Researcher: The target is a CheY-like receiver domain from Parafilimonas: MPVFKKALFVDDDVIAINISERLLTFNGFAEEVVAKTDGEQAKAFLLHNKADLPDIIFVDLYMSIMSGVEFIKWLNTWQAKENLHVPVYVLSSSMSIDDFNLVSKHQISGYIVKPLTSGHLKEITTKHANKLHHFLKLY

The starting nanobody, numbered sequentially along its chain: DVQLVESGGGVVQPGGSLRLSCVASGYTSGINMMGWYRQAPGKEREKVAHIFSLGSILYADSAKGRFTISRDESKNTVYLQMNSLRPEDTAAYYCRADVELGGPYYWGQGTLVTVSS

Co-folded model of the target and the binder:
């Protein structure tokens, strides 16, 4: 059984999208992967699908139309307004702290230097389970 | 709540090496990032190196090639190996842990590094 029902993957690199979709489904990470090639398309998707939102979002930091930074800023504001808590993972090709600084003041669930790997998916799965375990201990 | 305790600071001659350690306790399974910052006298605190729970490592330009961040098997102890130290590396070094990136974070109390002949 997949860990998540639906993942949203936002990246303007079609090859990266194809590889990541297969990685997520083959590893039993997500049942469905929705891919969008820019932040405006991802924003439109979320606004039109409020009744069936993705359970997890991956977004590339650098995109030509509505950048990853702009999308994350919008998403944080929108999720706060709607009382939503969908985890967001930022993908970057850069090992520079300067690039992380572009998003460091926004709420994100993780920052991954590309490529996305099965190891990353295992760690995300573990982190998701640990968050649930922590909250259940408070009952 | 996360508590952080740094160690390994000291006085060293130029060209020398030091290894800093930061031990996290408390809600450590919730940590998304641990990192090293430093603050020289009269200067603002600056980022040195970050290690994310997912394994990605980032360096400031000032640290590249001379400093290495790593962690133990538990991921609760983070190290900063500092090689080829220079007088301009003299600073208080602080460990930081972020539970949520862009959210709650915690500082250690710092460890002093002095590079002088």
């Amino acid at each position: 059984m997949p860990v998540f029902k639906k993942a949203l993957f936002v990246d303007d690199d079609v090859i990266a999208i194809n590889i990541s979709e297969r990685l997520l489904t083959f590893n039993g990470f997500a049942e469905e992967v929705v891919a969008k090639t820019d932040g405006e398309q991802a924003k439109a998707f979320l606004l039109h699908n409020k009744a069936d939102l993705p359970d997890i979002i991956f977004v590339d930091l650098y995109m030509s139309i509505m950048s990853g930074v702009e999308f994350i800023k919008w998403l944080n504001t929108w999720q706060a307004k709607e009382n939503l808590h969908v985890p967001v993972y930022v993908l970057s090709s850069s090992m520079s702290i300067d690039d992380f600084n572009l998003v460091s003041k926004h709420q994100i669930s993780g920052y991954i230097v590309k490529p996305l790997t099965s190891g990353h998916l295992k760690e995300i799965t573990t982190k998701h389970a640990n968050k649930l375990h922590h909250f259940l201990k408070l009952y | 709540d996360v508590q952080l305790v740094e160690s390994g600071g000291g006085v060293v001659q130029p060209g020398g090496s030091l290894r800093l350690s930061c031990v996290a306790s408390g809600y450590t399974s919730g940590i998304n990032m641990m990192g090293w910052y430093r603050q020289a006298p009269g200067k603002e605190r600056e980022k040195v190196a970050h290690i994310f729970s997912l394994g990605s490592i980032l360096y400031a330009d000032s640290a590249k090639g001379r400093f290495t961040i790593s962690r133990d098997e538990s991921k609760n102890t983070v190290y900063l190996q500092m090689n080829s130290l220079r007088p301009e590396d003299t600073a208080a070094y602080y460990c930081r842990a972020d539970v949520e990136l862009g959210g709650p974070y915690y500082w250690g109390q710092g460890t002093l590094v002095t590079v002088s002949s």

Modeller: All structures and outcomes here are computed, so they are plausible predictions that remain untested.

Researcher: What does Leu58Phe do in the binder's CDR2?

Modeller: Predicted binding is much weaker. Leu58 nestles against the target's Met95, Ser96, Ile97, Phe100 and Tyr111, while the variant has no reliable placement. A rigid ring may not fit this largely hydrophobic patch.

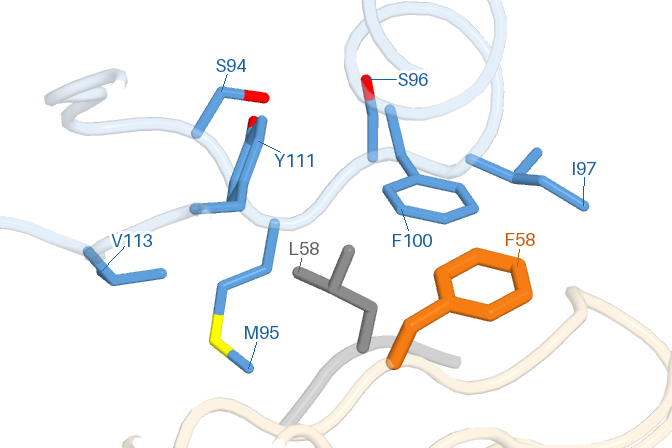
Leu58Phe near target Met95, Ile97, Phe100 and Tyr111, with the old side chain gray, the new orange and the target blue. Throughout, dashed lines are the polar contacts of just the one model drawn; only those that persist from model to model count as bonds in the text.

Researcher: And Leu54Met with Tyr59Phe, both in CDR2?

Modeller: Computed binding holds about level, so the parent stays. Methionine keeps leucine's contacts with target Tyr89, Ile112, Glu123 and Ile124. Tyr59 only grazes the target, whereas Phe59 forms backbone hydrogen bonds with its Met95 and Ile97. However, binder Lys75 loses its salt bridge to Glu123.

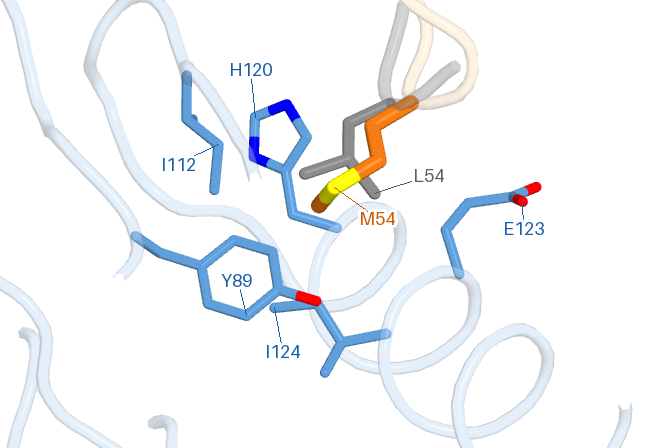
Leu54Met among target Tyr89, Ile112, Glu123 and Ile124.

Researcher: What about Ser29Leu in CDR1?

Modeller: It is expected to hurt. Serine has no lasting contact, and leucine merely brushes target Asn130. The binder's Lys75 bridge disappears again, though that alone hardly explains the decline.

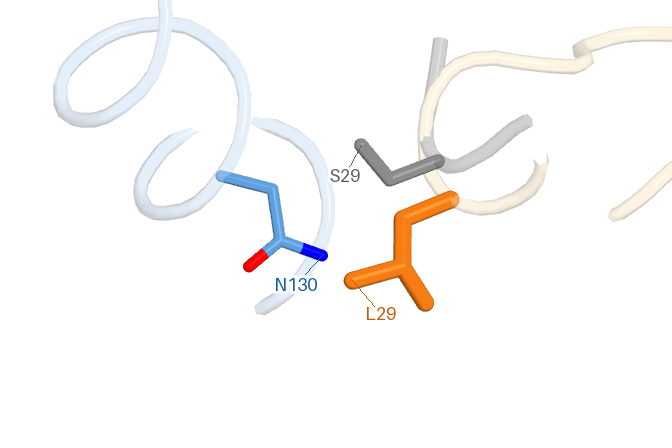
Ser29Leu beside target Asn130.

Researcher: Ile31Thr in CDR1, together with Gly102Ser in CDR3?

Modeller: Predicted binding is weaker, and the placement becomes uncertain. In the parent, Ile31 makes no steady contact and Gly102 skims the target loop from Ser104 to Gln107. Either change could be responsible.

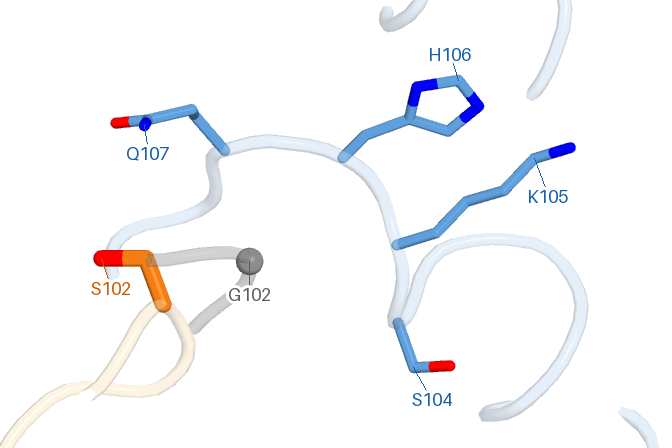
Gly102Ser beside target Ser104 through Gln107.

Researcher: How do Ser29Asn and CDR2's Ile57Leu fare together?

Modeller: They leave computed binding about the same. Position 29 stays free, and Leu57 grazes target Val113 as well as Met95. Binder Ser56 gains a hydrogen bond to the target's Tyr111 backbone and Tyr59 settles against Met95, while Tyr27 leaves target His134. Neither change is kept.

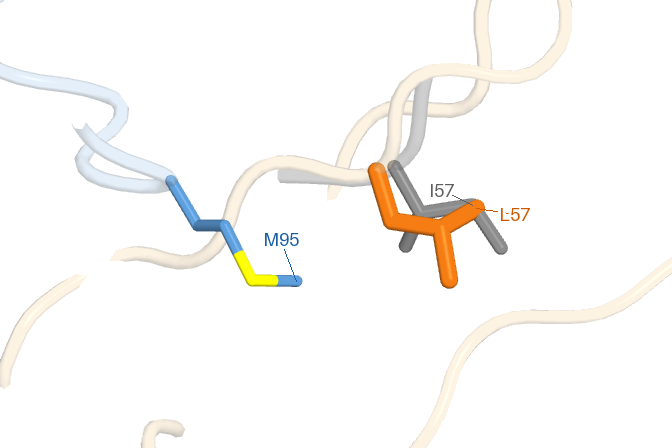
Ile57Leu near target Met95.

Researcher: And Tyr27Leu in CDR1?

Modeller: Predicted binding is essentially unchanged. Tyrosine rests on target His134 and leucine finds no stable partner, suggesting that this contact is dispensable. The parent stands.

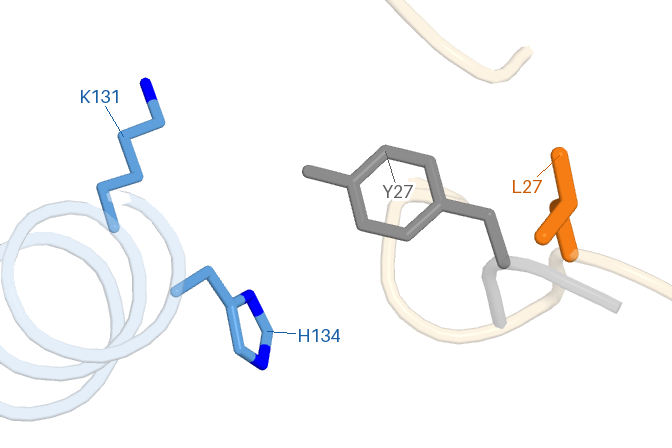
Tyr27Leu near target Lys131 and His134.

Researcher: What happens with Ser56Asn in CDR2?

Modeller: Computed binding goes down sharply. Serine lies against target Val113 and hydrogen-bonds to that strand's backbone. Asparagine gives no dependable arrangement, perhaps because it is too long for such a close approach.

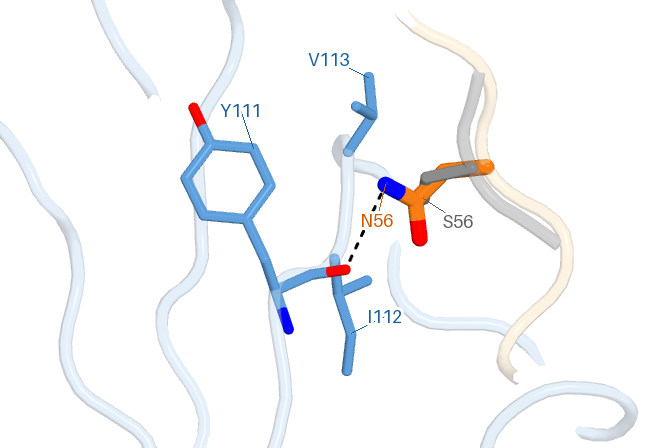
Ser56Asn beside target Tyr111, Ile112 and Val113.

Researcher: Gly102Glu, on its own?

Modeller: That is expected to hurt badly. Glycine sits lightly against the target's Ser104 to Gln107 loop, and glutamate leaves the complex poorly defined. The binder may need glycine's small size or backbone flexibility here.

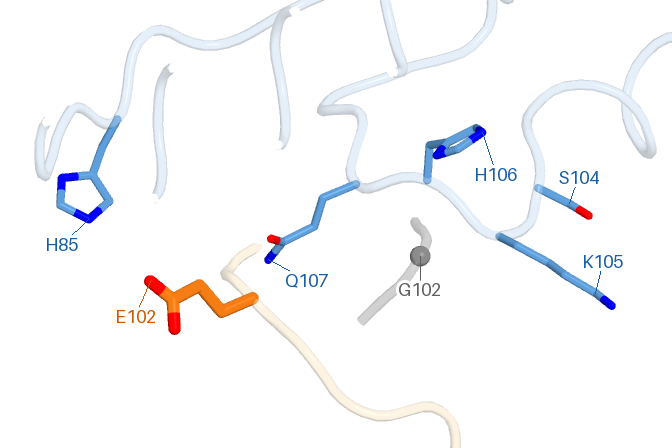
Gly102Glu laid onto the parent's pose, near target Ser104 through Gln107.

Researcher: What about Ser56Trp with Ile57Leu?

Modeller: Predicted binding is far weaker, with no trustworthy placement. Ile57Leu was tolerated in an earlier pair, so suspicion falls on tryptophan, which replaces the hydroxyl serving target Val113 with a bulky ring.

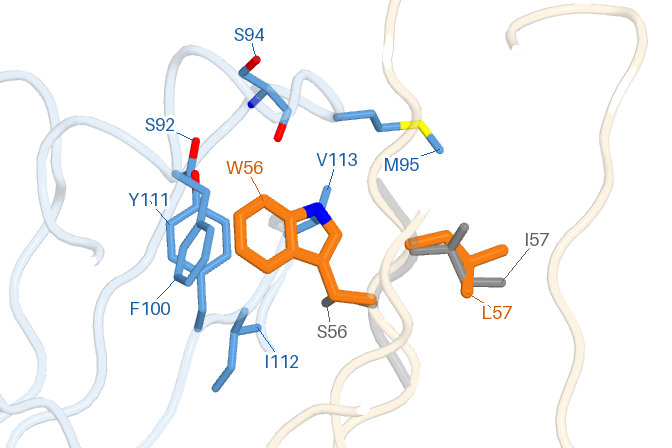
Ser56Trp and Ile57Leu laid onto the parent's pose, near target Met95, Tyr111 and Val113.

Researcher: And Tyr59Ile?

Modeller: Computed binding goes down. Like tyrosine, isoleucine only brushes target Met95 and Ile97, and neighbouring binder Leu58 loses touch with Ser96. Binder Asp61 no longer sits near the like-charged target Asp98, but any relief seems insufficient. This position may prefer an aromatic ring.

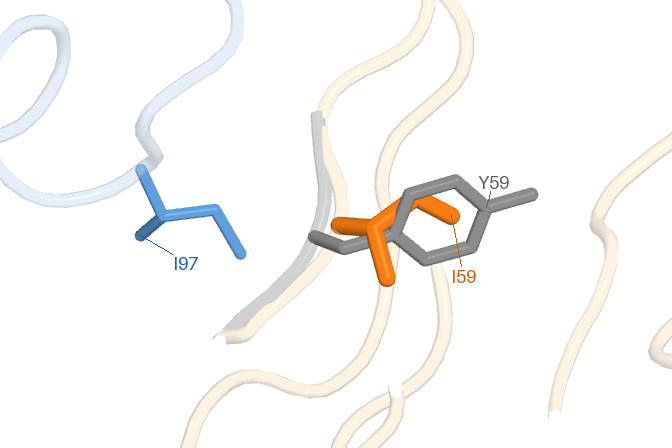
Tyr59Ile beside target Ile97.

Researcher: What does Leu58Lys do?

Modeller: Predicted binding is much weaker, and no convincing complex emerges. Putting a charge against target Met95, Ile97 and Phe100, where leucine lies, is probably costly.

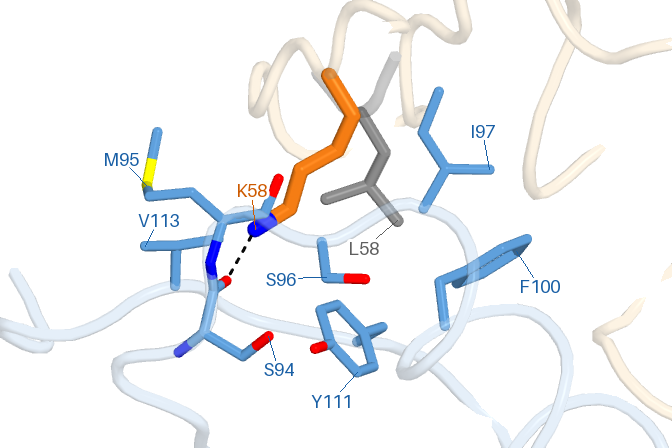
Leu58Lys near target Met95, Ile97, Phe100 and Tyr111.

Researcher: How about Met33Val in CDR1?

Modeller: It is expected to hurt greatly. Methionine leans on target Phe100, while the valine variant has no settled position. A short, branched side chain may fail to reach that ring.

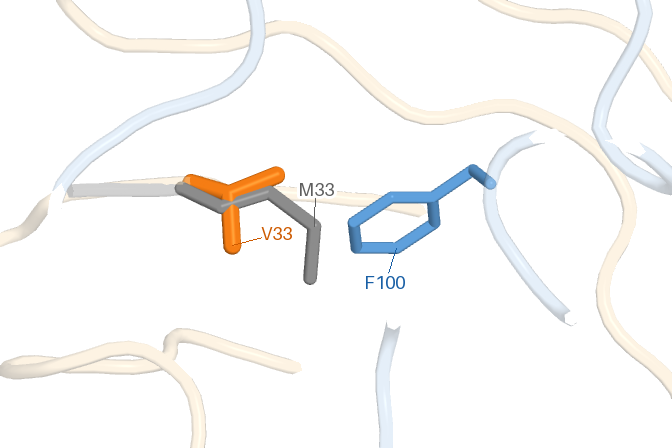
Met33Val beside target Phe100.

Researcher: And Tyr59Trp?

Modeller: Computed binding goes up substantially, and this becomes the parent. Tyrosine's glancing touch gives way to backbone hydrogen bonds with target Met95 and Ile97, and binder Leu101 reaches target Phe100. Binder Tyr27 leaves His134, while Asn32 and Lys47 lose hydrogen bonds to target Lys127 and Asn101. The larger ring may steady CDR2, but Phe59 made the same backbone bonds without a net gain, so they are an incomplete explanation.

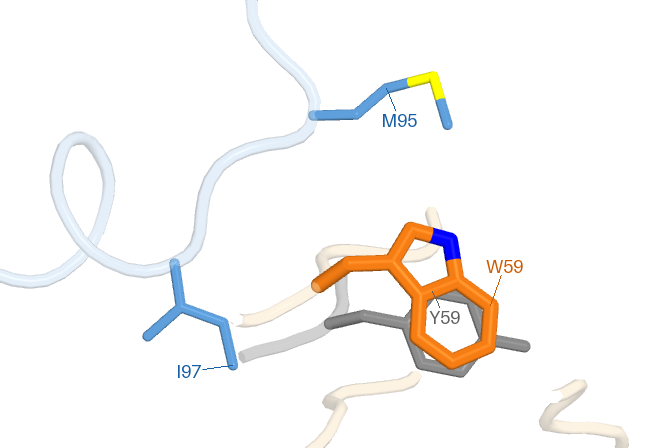
Tyr59Trp beside target Met95 and Ile97.

Researcher: On that parent, Asn32Asp in CDR1 with Leu101Val in CDR3?

Modeller: Predicted binding is far weaker. Position 32 trades a hydrogen bond to the target's Ser109 backbone for a salt bridge with Lys127. Val101 keeps leucine's backbone bond to target Ile108 but touches Ser104 instead of Gly110. Binder Ser56 gains a bond to Tyr111, and Leu54 loses target Ile124. Poorer packing may outweigh the new bonds, though neither change is isolated.

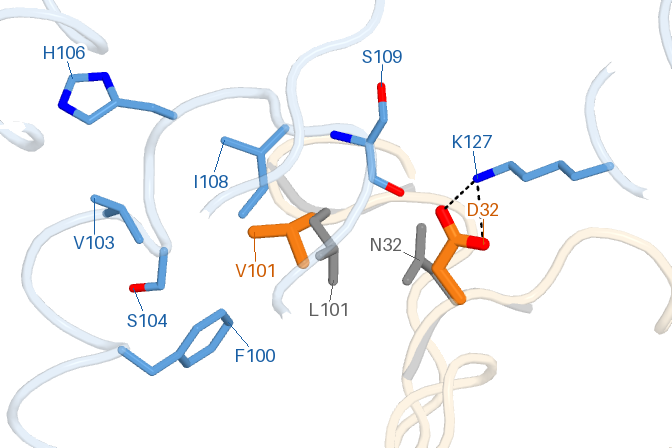
Leu101Val and Asn32Asp near target Phe100, Ile108, Ser109 and Lys127.

Researcher: What about His50Leu in CDR2?

Modeller: It is expected to help, and it joins the parent. Both side chains contact target Ile97 and Phe100, but nonpolar leucine probably suits that greasy helix face better. The binder's framework Lys47 regains its hydrogen bond to Asn101 and meets Phe100, while Leu101 lets go of that ring.

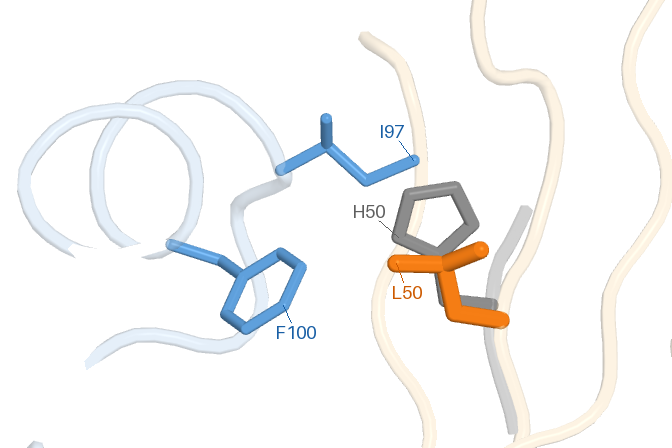
His50Leu beside target Ile97 and Phe100.

Researcher: And nearby Phe52Leu?

Modeller: Computed binding goes down steeply. Leucine still touches target Phe100 and Tyr111, but binder Lys47 loses Phe100 and Leu101 loses its backbone bond to Ile108. Phenylalanine's broad ring may be needed to seat the binder against these aromatics.

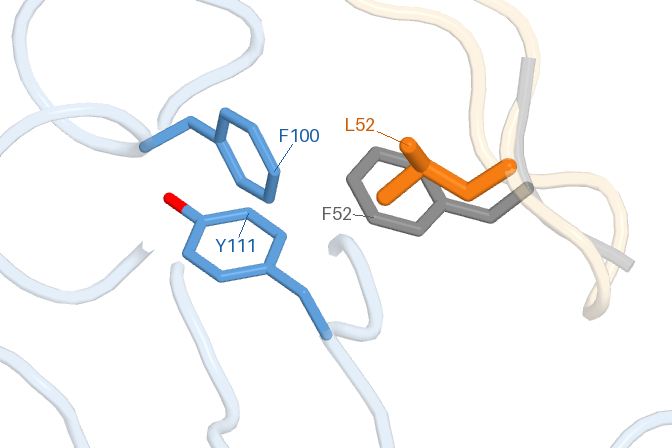
Phe52Leu beside target Phe100 and Tyr111.

Researcher: What does Leu58Phe do now, with Trp59 and Leu50 present?

Modeller: Predicted binding is again much weaker, with no credible placement. The space leucine fills beside target Met95, Ile97, Phe100 and Tyr111 still seems unsuited to a ring.

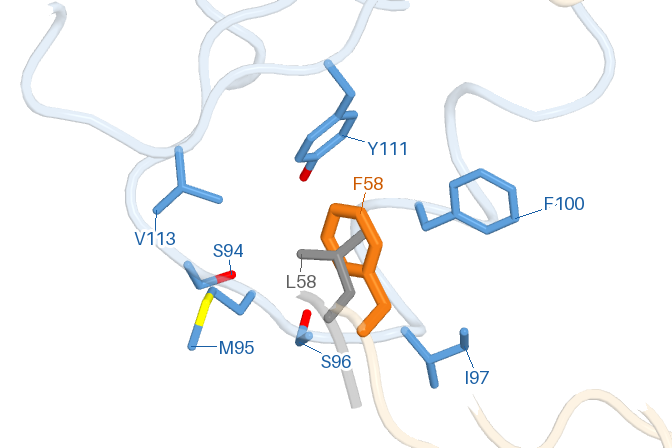
Leu58Phe near target Met95, Ile97, Phe100 and Tyr111.

Researcher: And Asn32Glu with Leu58Ile?

Modeller: Predicted binding is stronger, so both are kept. Glu32 exchanges the bond to target Ser109 for a salt bridge with Lys127. Ile58, still aliphatic, retains Met95, Ile97 and Phe100 but drops Tyr111. Binder Trp59 now rests on Met95, while Leu50 leaves Ile97. Neither change can take sole credit, and Asp32 formed the same bridge in a pair that fared badly.

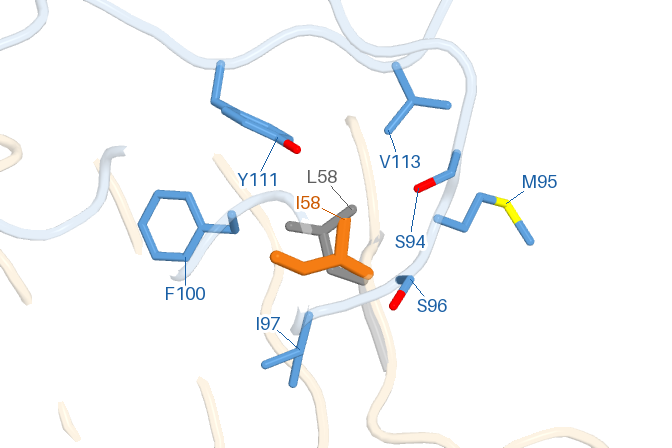
Leu58Ile near target Met95, Ile97, Phe100 and Tyr111.

Researcher: Which design is best overall?

Modeller: This last one, carrying Asn32Glu, His50Leu, Leu58Ile and Tyr59Trp. Its interface is confidently modelled, and predicted binding is much stronger than at the start.

Its sequence: DVQLVESGGGVVQPGGSLRLSCVASGYTSGIEMMGWYRQAPGKEREKVALIFSLGSIIWADSAKGRFTISRDESKNTVYLQMNSLRPEDTAAYYCRADVELGGPYYWGQGTLVTVSS

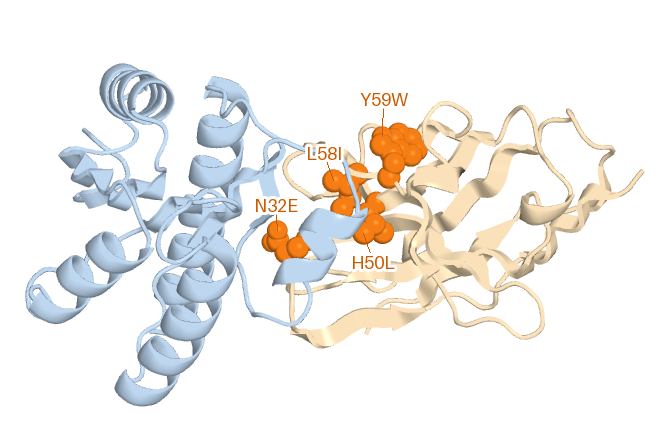
The final complex, target pale blue and binder pale orange, with changed side chains as orange spheres.

Researcher: So what does this target want from a binder?

Modeller: The predictions favor close hydrophobic packing around its Met95, Ile97, Phe100 and Tyr111. On the binder, that means a long methionine at 33, leucine at 50, an aromatic ring at 52, and leucine or isoleucine at 58. Tryptophan at 59, where the backbone pairs with the target's, brings the largest computed gain.

Around that core, they favor a small serine at 56 against target Val113, leucine or perhaps methionine at 54, and keeping CDR3's Leu101 and Gly102 along the target loop that includes Ile108. Binder Glu32 and Lys75 complement target Lys127 and Glu123, though a salt bridge guarantees nothing. They argue against a ring or positive charge at 58, extra bulk at 56 or 102, and smaller aliphatic replacements at 33, 52 or 59.